A tryptophan on a helix near the N-terminus was the landmark of this site, which also took in hydrophobic stretches of helix and strand and several aspartates. The target was an archaeal PIN domain-containing protein, and the binder was a 64-residue helical minibinder with an extended tail.

Target sequence: MTPELLYKRQKWVEPYRFLEKVKSGNIRGYVLQFAVHGISAILARPDLVEAFLSEIATWRGLEIVKSNMEEEIEAARAAAKVGLDFDDGLHYYYAKKLGVPIVSFDKDFDKTDLKRLEPGEVVGG

Starting binder: QKRLSKKQIRELKRRVKKQYGEHPNILKQLEELIDKGEITEEEYEGGSIILKIMPYAAQLLIFN

Predicted complex (target, then binder):
């Protein structure tokens, strides 16, 4: 397999297959409401945000996790201790609280005790 | 299917950088997605672009 084909498989095909498994319920997972809001900010238009939220609300494997102020304070403390920024710290906090790995291309988590997987490691197995 | 215009690419990159500028690995992946020209105007205007962005931006927590 050429380097160009391997790159497209890892960065395009595998992430798509991963999300299809979450949509179908073959993979179950959580997304932070904070992250959903970040994605919605990229869409910007309320009609597109409505369509997006309505779509992911039908995904059998996806649960949206809401945070409260006490948990965000705890997440900020955890982030400071392990050397993450606040956004990564929120993900770290909930991954540790739930006892589950994170699916992310962000290698910053590798300096922590959190298990990080890339989509190919999830769908390939 | 029609690819994004240069203006649409600039605007999408601006939003991505505003949202993920402090996350260099995520930002890099999103900019590469946009630059590869795989996003169609229909996906952009219809909002299905999110399905291409979500694997990088959402960072799901999954059951083992």
């Amino acid at each position: 397999m050429t380097p160009e084909l391997l790159y497209k498989r890892q960065k395009w095909v595998e992430p798509y297959r991963f999300l299809e498994k979450v949509k179908s319920g073959n993979i179950r997972g959580y997304v932070l409401q904070f992250a959903v809001h970040g994605i919605s900010a990229i869409l910007a238009r309320p009609d597109l945000v409505e369509a997006f939220l309505s779509e992911i609300a039908t995904w059998r494997g996806l649960e949206i996790v809401k945070s409260n102020m006490e948990e965000e304070i705890e997440a900020a403390r955890a982030a400071a201790k392990v050397g993450l920024d606040f956004d990564d710290g929120l993900h770290y906090y909930y991954a540790k609280k739930l006892g589950v790995p994170i699916v992310s291309f962000d290698k910053d988590f590798d300096k922590t005790d959190l298990k990080r997987l890339e989509p190919g490691e999830v769908v390939g197995g | 299917q029609k690819r994004l215009s240069k203006k649409q690419i600039r605007e999408l990159k601006r939003r991505v950088k505003k949202q993920y500028g402090e996350h260099p690995n995520i930002l890099k992946q999103l900019e590469e997605l946009i630059d590869k020209g795989e996003i169609t105007e229909e996906e952009y205007e219809g909002g299905s672009i999110i399905l291409k962005i979500m694997p990088y931006a959402a960072q799901l927590l999954i059951f083992n």

All the structures and binding effects here came from computational prediction, not from experiments at the bench. Each round compared a single binder substitution with the baseline, meaning the best design up to that point.

## Round 1: position 61

L to A at position 61 left an equally good binder in the prediction. In the tail, leucine had rested against the target's Y94, A95 and I102. Alanine lost those contacts but touched target Y30 and kept the backbone hydrogen bond to it, which may have been enough. The baseline retained leucine.

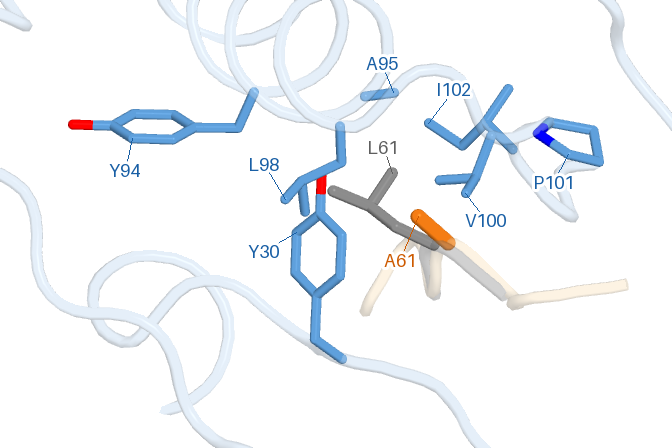
L to A at position 61, with the old side chain gray, the new one orange, and target residues including Y30, Y94, A95 and I102 blue. Dashes in these pictures mark polar contacts in a single prediction; the text follows the consensus of the predictions, so the two can differ.

## Round 2: position 60

For predicted binding, L to N at position 60 made the design inferior to the baseline. This tail leucine had nestled among target F18, V22, V31 and L62, its backbone hydrogen-bonded to V103. The variant could not be placed reliably, perhaps because a polar amide suited that greasy pocket poorly.

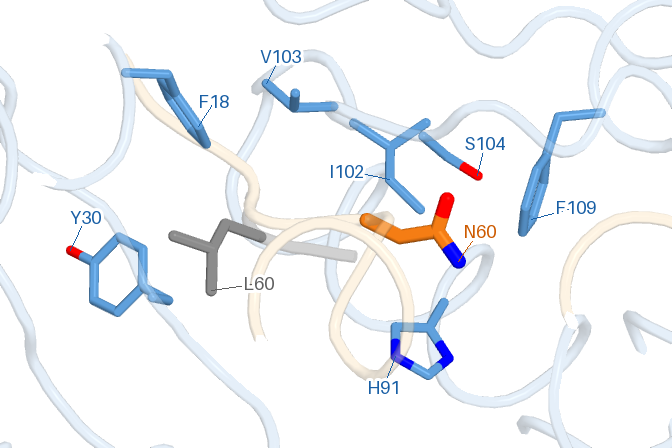
L to N at position 60, overlaid on the earlier pose near target F18, I102 and V103.

## Round 3: position 36

Compared with the baseline, the binder carrying K to S at position 36 showed a gain in predicted affinity. This helix 2 residue switched from target Y7 to W12, while binder Y56 also reached W12 and binder M54 met target F52. A shorter side chain may have let the binder settle around the tryptophan. S36 was carried forward.

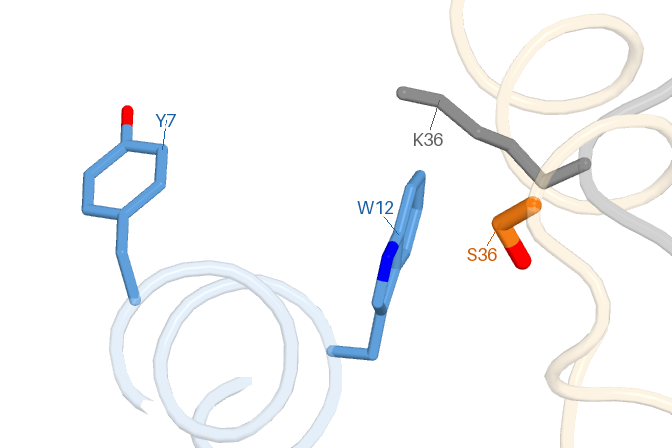
K to S at position 36, with target Y7 and W12.

## Round 4: position 60

On this prediction, L to K at position 60 made binding far weaker. Where leucine had occupied the pocket lined by target F18 and V31, lysine gave no dependable bound arrangement. The likely problem was the cost of burying a charge among hydrophobic side chains.

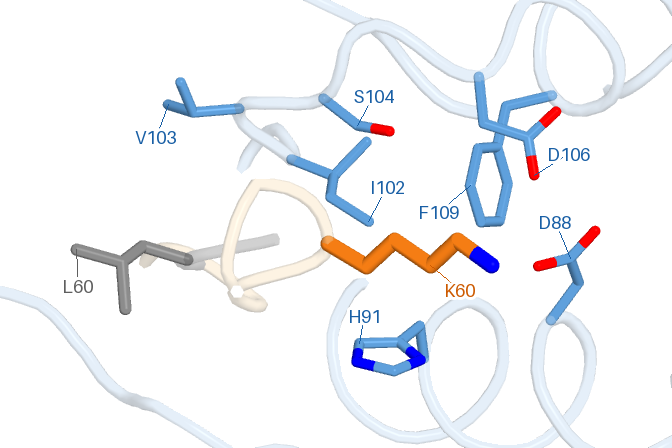
L to K at position 60, overlaid on the earlier pose near target D88, H91 and V103.

## Round 5: position 23

H to N at position 23 seemed not to matter for modelled binding. This loop residue traded a hydrogen bond to target D106 for one to D88. Both side chains can donate to a carboxylate, so the exchange was plausibly even. Histidine stayed.

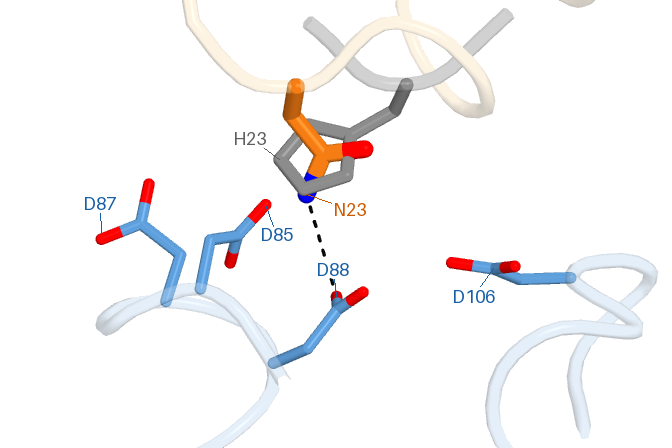
H to N at position 23, with target D85, D87, D88 and D106.

## Round 6: position 32

With E to I at position 32 swapped in, the design ended up a far weaker predicted binder. The helix 2 glutamate had formed a salt bridge with target K11, which isoleucine cannot do. That loss was a reasonable suspect, although the variant's placement was too uncertain to confirm it.

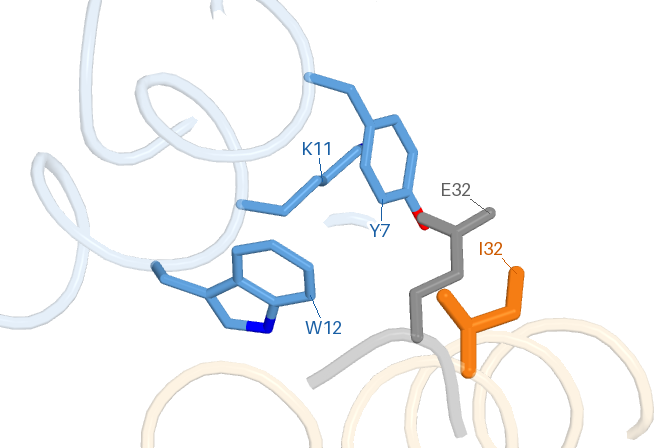
E to I at position 32, with target Y7, K11 and W12.

## Round 7: position 59

Q to K at position 59 left a weaker binder in the prediction. The tail glutamine had touched target I102 and hydrogen-bonded to S104. Lysine added a salt bridge to target D88 and contacts with H91, D106 and F109, but lost the hydrogen bond, and binder M54 left target I56. Apparently the new contacts did not repay those losses.

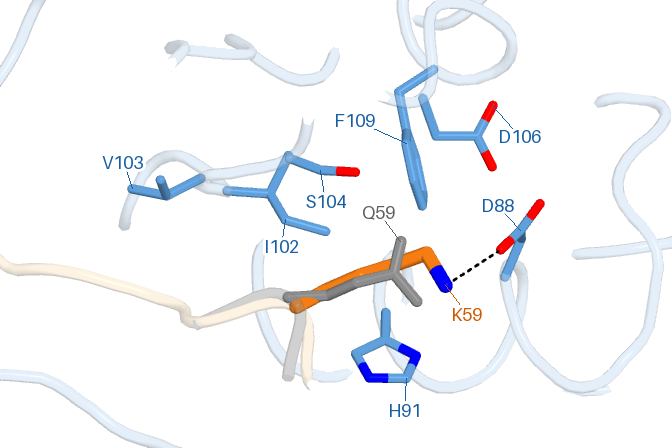
Q to K at position 59, with target D88, H91, I102 and S104.

## Round 8: position 60

In terms of computed binding, L to Y at position 60 made the design far inferior to the baseline. No trustworthy complex emerged. Tyrosine was presumably too bulky, or too polar at its tip, for the space leucine had filled between target F18, V22, V31 and L62.

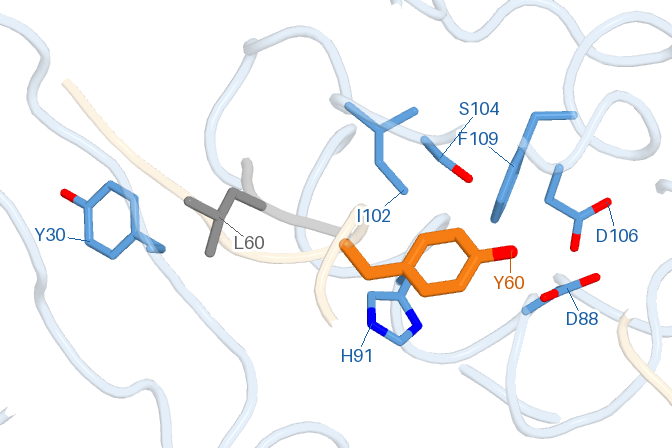
L to Y at position 60, overlaid on the earlier pose near target Y30, H91 and I102.

## Round 9: position 22

Against the baseline, the binder with E to K at position 22 gained predicted affinity. The loop glutamate had no consistent partner, and lysine only grazed target D85. Such a marginal contact explained little, but reversing a negative charge near the target's aspartates may have improved the electrostatics. K22 joined the baseline.

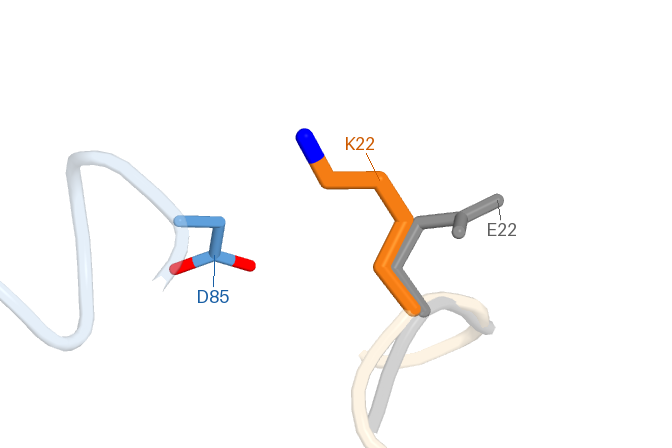
E to K at position 22, with target D85.

## Round 10: position 46

By the prediction, G to M at position 46 made binding much weaker. Both versions of this helix 3 residue merely brushed target L48. Elsewhere, binder Y20 lost its hydrogen bond to the target's I39 backbone, and binder N25 and L33 left target K107 and W12, respectively. The added bulk may have shifted the binder's helices.

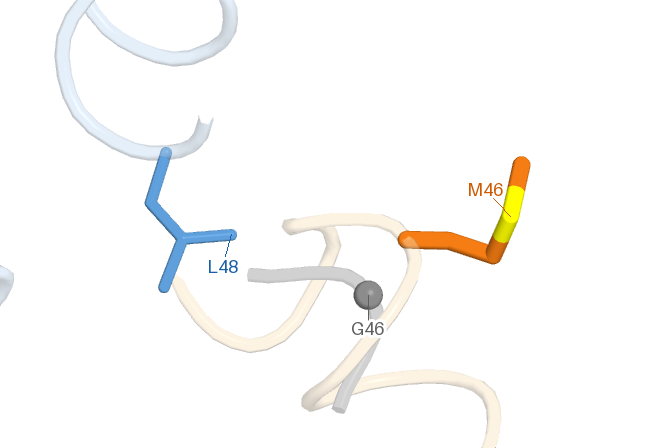
G to M at position 46, with target L48.

## Round 11: position 59

Q to H at position 59 seemed to hurt modelled binding. Histidine kept glutamine's contacts, including the hydrogen bond to target S104, and added F109. However, binder Q19, H23 and N25 lost their respective interactions with target A41, D106 and K107. Perhaps the ring fitted only at a cost elsewhere.

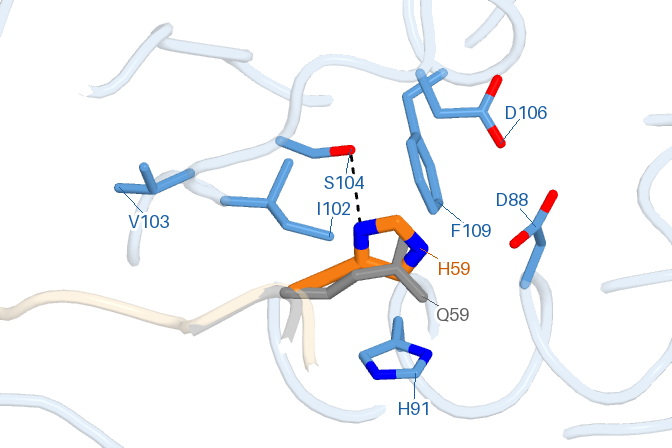
Q to H at position 59, with target H91, I102, S104 and F109.

## Round 12: position 49

After I to Y at position 49, the design ended up a far stronger predicted binder. Isoleucine in helix 4 had scarcely reached target L43, whereas tyrosine lay against it and hydrogen-bonded to the I42 backbone. Its longer reach and hydroxyl probably accounted for the gain.

Binder R15, L51 and K52 also picked up interactions with target L43, F52 and Y16, respectively, although binder Y20 lost its bond to target I39 and binder L60 drew away from target V22 and L62. Y49 was carried forward.

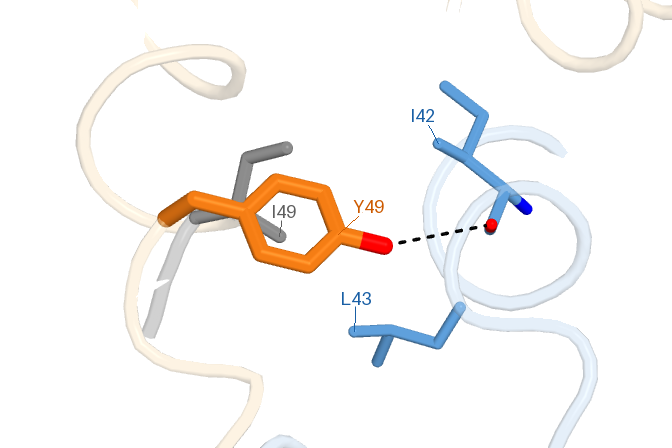
I to Y at position 49, with target I42 and L43.

## Round 13: position 60

L to I at position 60 left predicted binding about as good as before. Isoleucine kept the contact with target F18 and the backbone bond to V103, touching G29 in place of V31. Similar size and hydrophobicity seemed sufficient. The baseline kept leucine.

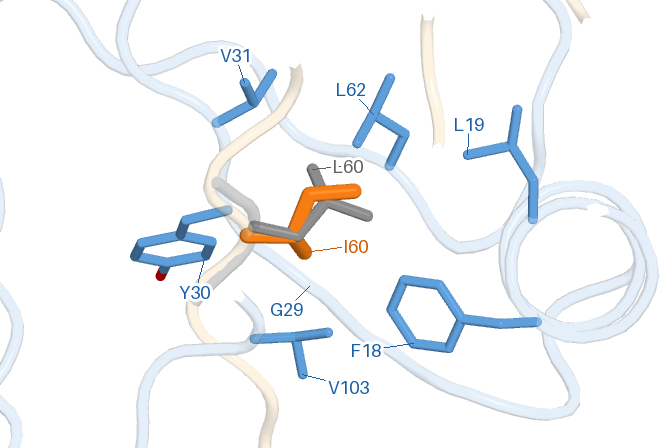
L to I at position 60, with target F18, G29, V31 and V103.

## Round 14: position 19

For expected binding, Q to W at position 19 put the design below the baseline. This helix 1 residue moved from target A41 to F34, H37 and G38, and binder K52 lost target Y16. The large ring found new neighbours but may have disturbed the overall seating.

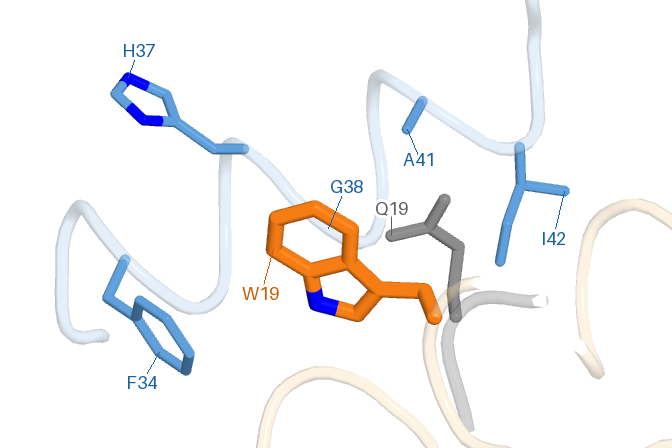
Q to W at position 19, with target F34, H37, G38 and A41.

## Round 15: position 33

Relative to the baseline, the binder carrying L to F at position 33 showed essentially no change in predicted affinity. Either side chain leaned from helix 2 onto target W12, suggesting that both supplied adequate nonpolar surface. Binder L60 regained target L62, but the substitution was not kept.

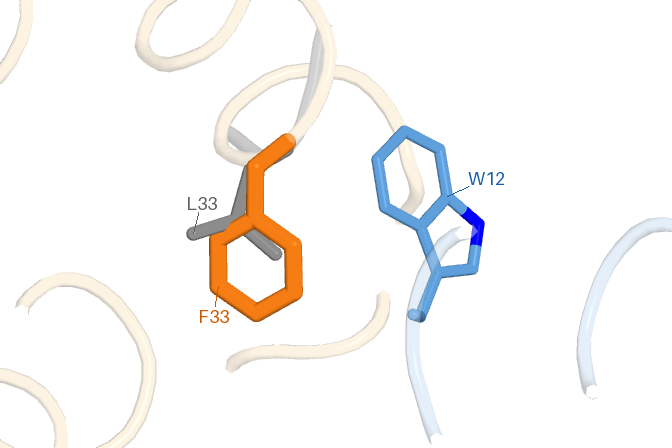
L to F at position 33, with target W12.

## Round 16: position 53

As computed, I to Y at position 53 made binding weaker. This helix 4 position still touched target I42. Some contacts appeared elsewhere, while binder K52 and Y56 lost target Y16 and W12, respectively. That mixed picture offered no clear explanation.

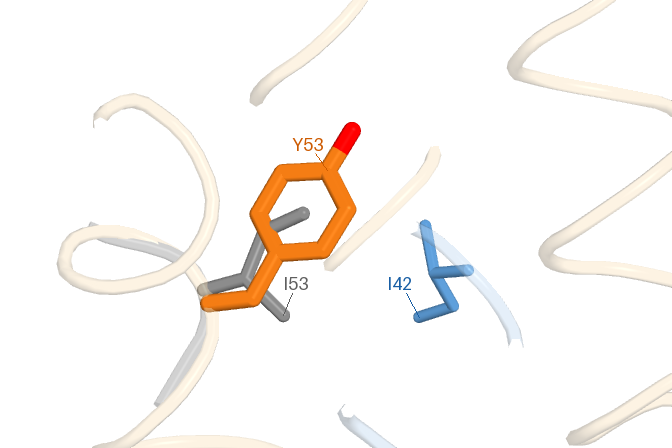
I to Y at position 53, with target I42.

## Round 17: position 33

L to H at position 33 appeared to hurt predicted binding. Histidine still met target W12, but binder Y56 no longer did, and binder L60's renewed contacts with target V22 and L62 evidently did not compensate. Since phenylalanine had been tolerated, polarity was a likelier cause than ring shape.

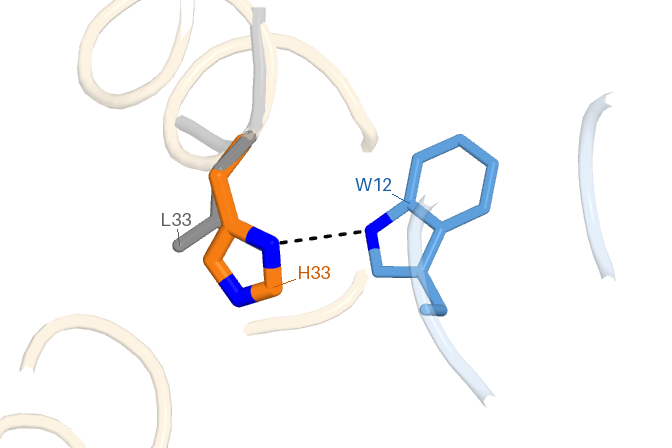
L to H at position 33, with target W12.

## The resulting design and what the target wanted

The best design came from round 12 and was predicted to bind far better than the start. It combined K to S at position 36, E to K at position 22 and I to Y at position 49.

Final binder: QKRLSKKQIRELKRRVKKQYGKHPNILKQLEELIDSGEITEEEYEGGSYILKIMPYAAQLLIFN

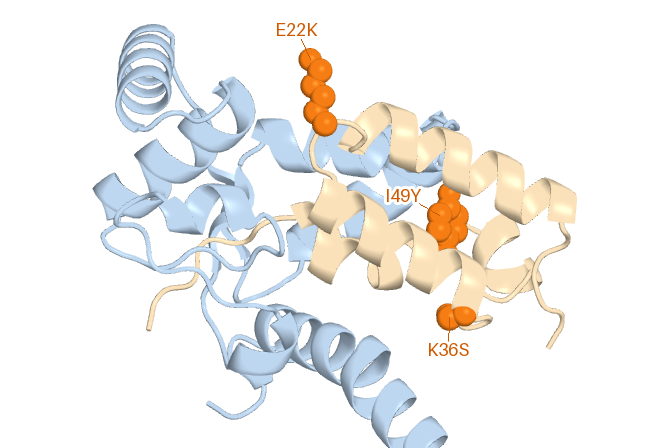
The whole final complex, with the target pale blue, the binder pale orange and side chains that differ from the start as orange spheres.

Helix 4 and the tail carried much of the modelled interface. Binder I50, L51, M54 and P55 covered hydrophobic faces of the target's helices, while positions 60 to 63 made backbone hydrogen bonds with the target. In this region the predictions favored tyrosine at 49, glutamine at 59 and a medium-sized aliphatic residue at 60, whereas position 61 tolerated alanine.

Around target W12, they favored a nonpolar residue at binder position 33, a small serine at 36 and glutamate at 32 to pair with target K11. Near the target's aspartates, they preferred lysine to glutamate at 22 and accepted either histidine or asparagine at 23.

The predictions argued against asparagine, lysine or tyrosine at 60, isoleucine at 32 and histidine at 33. They also disfavored lysine or histidine at 59 and the bulkier residues tried at 19, 46 and 53, even where the new side chain touched more of the target.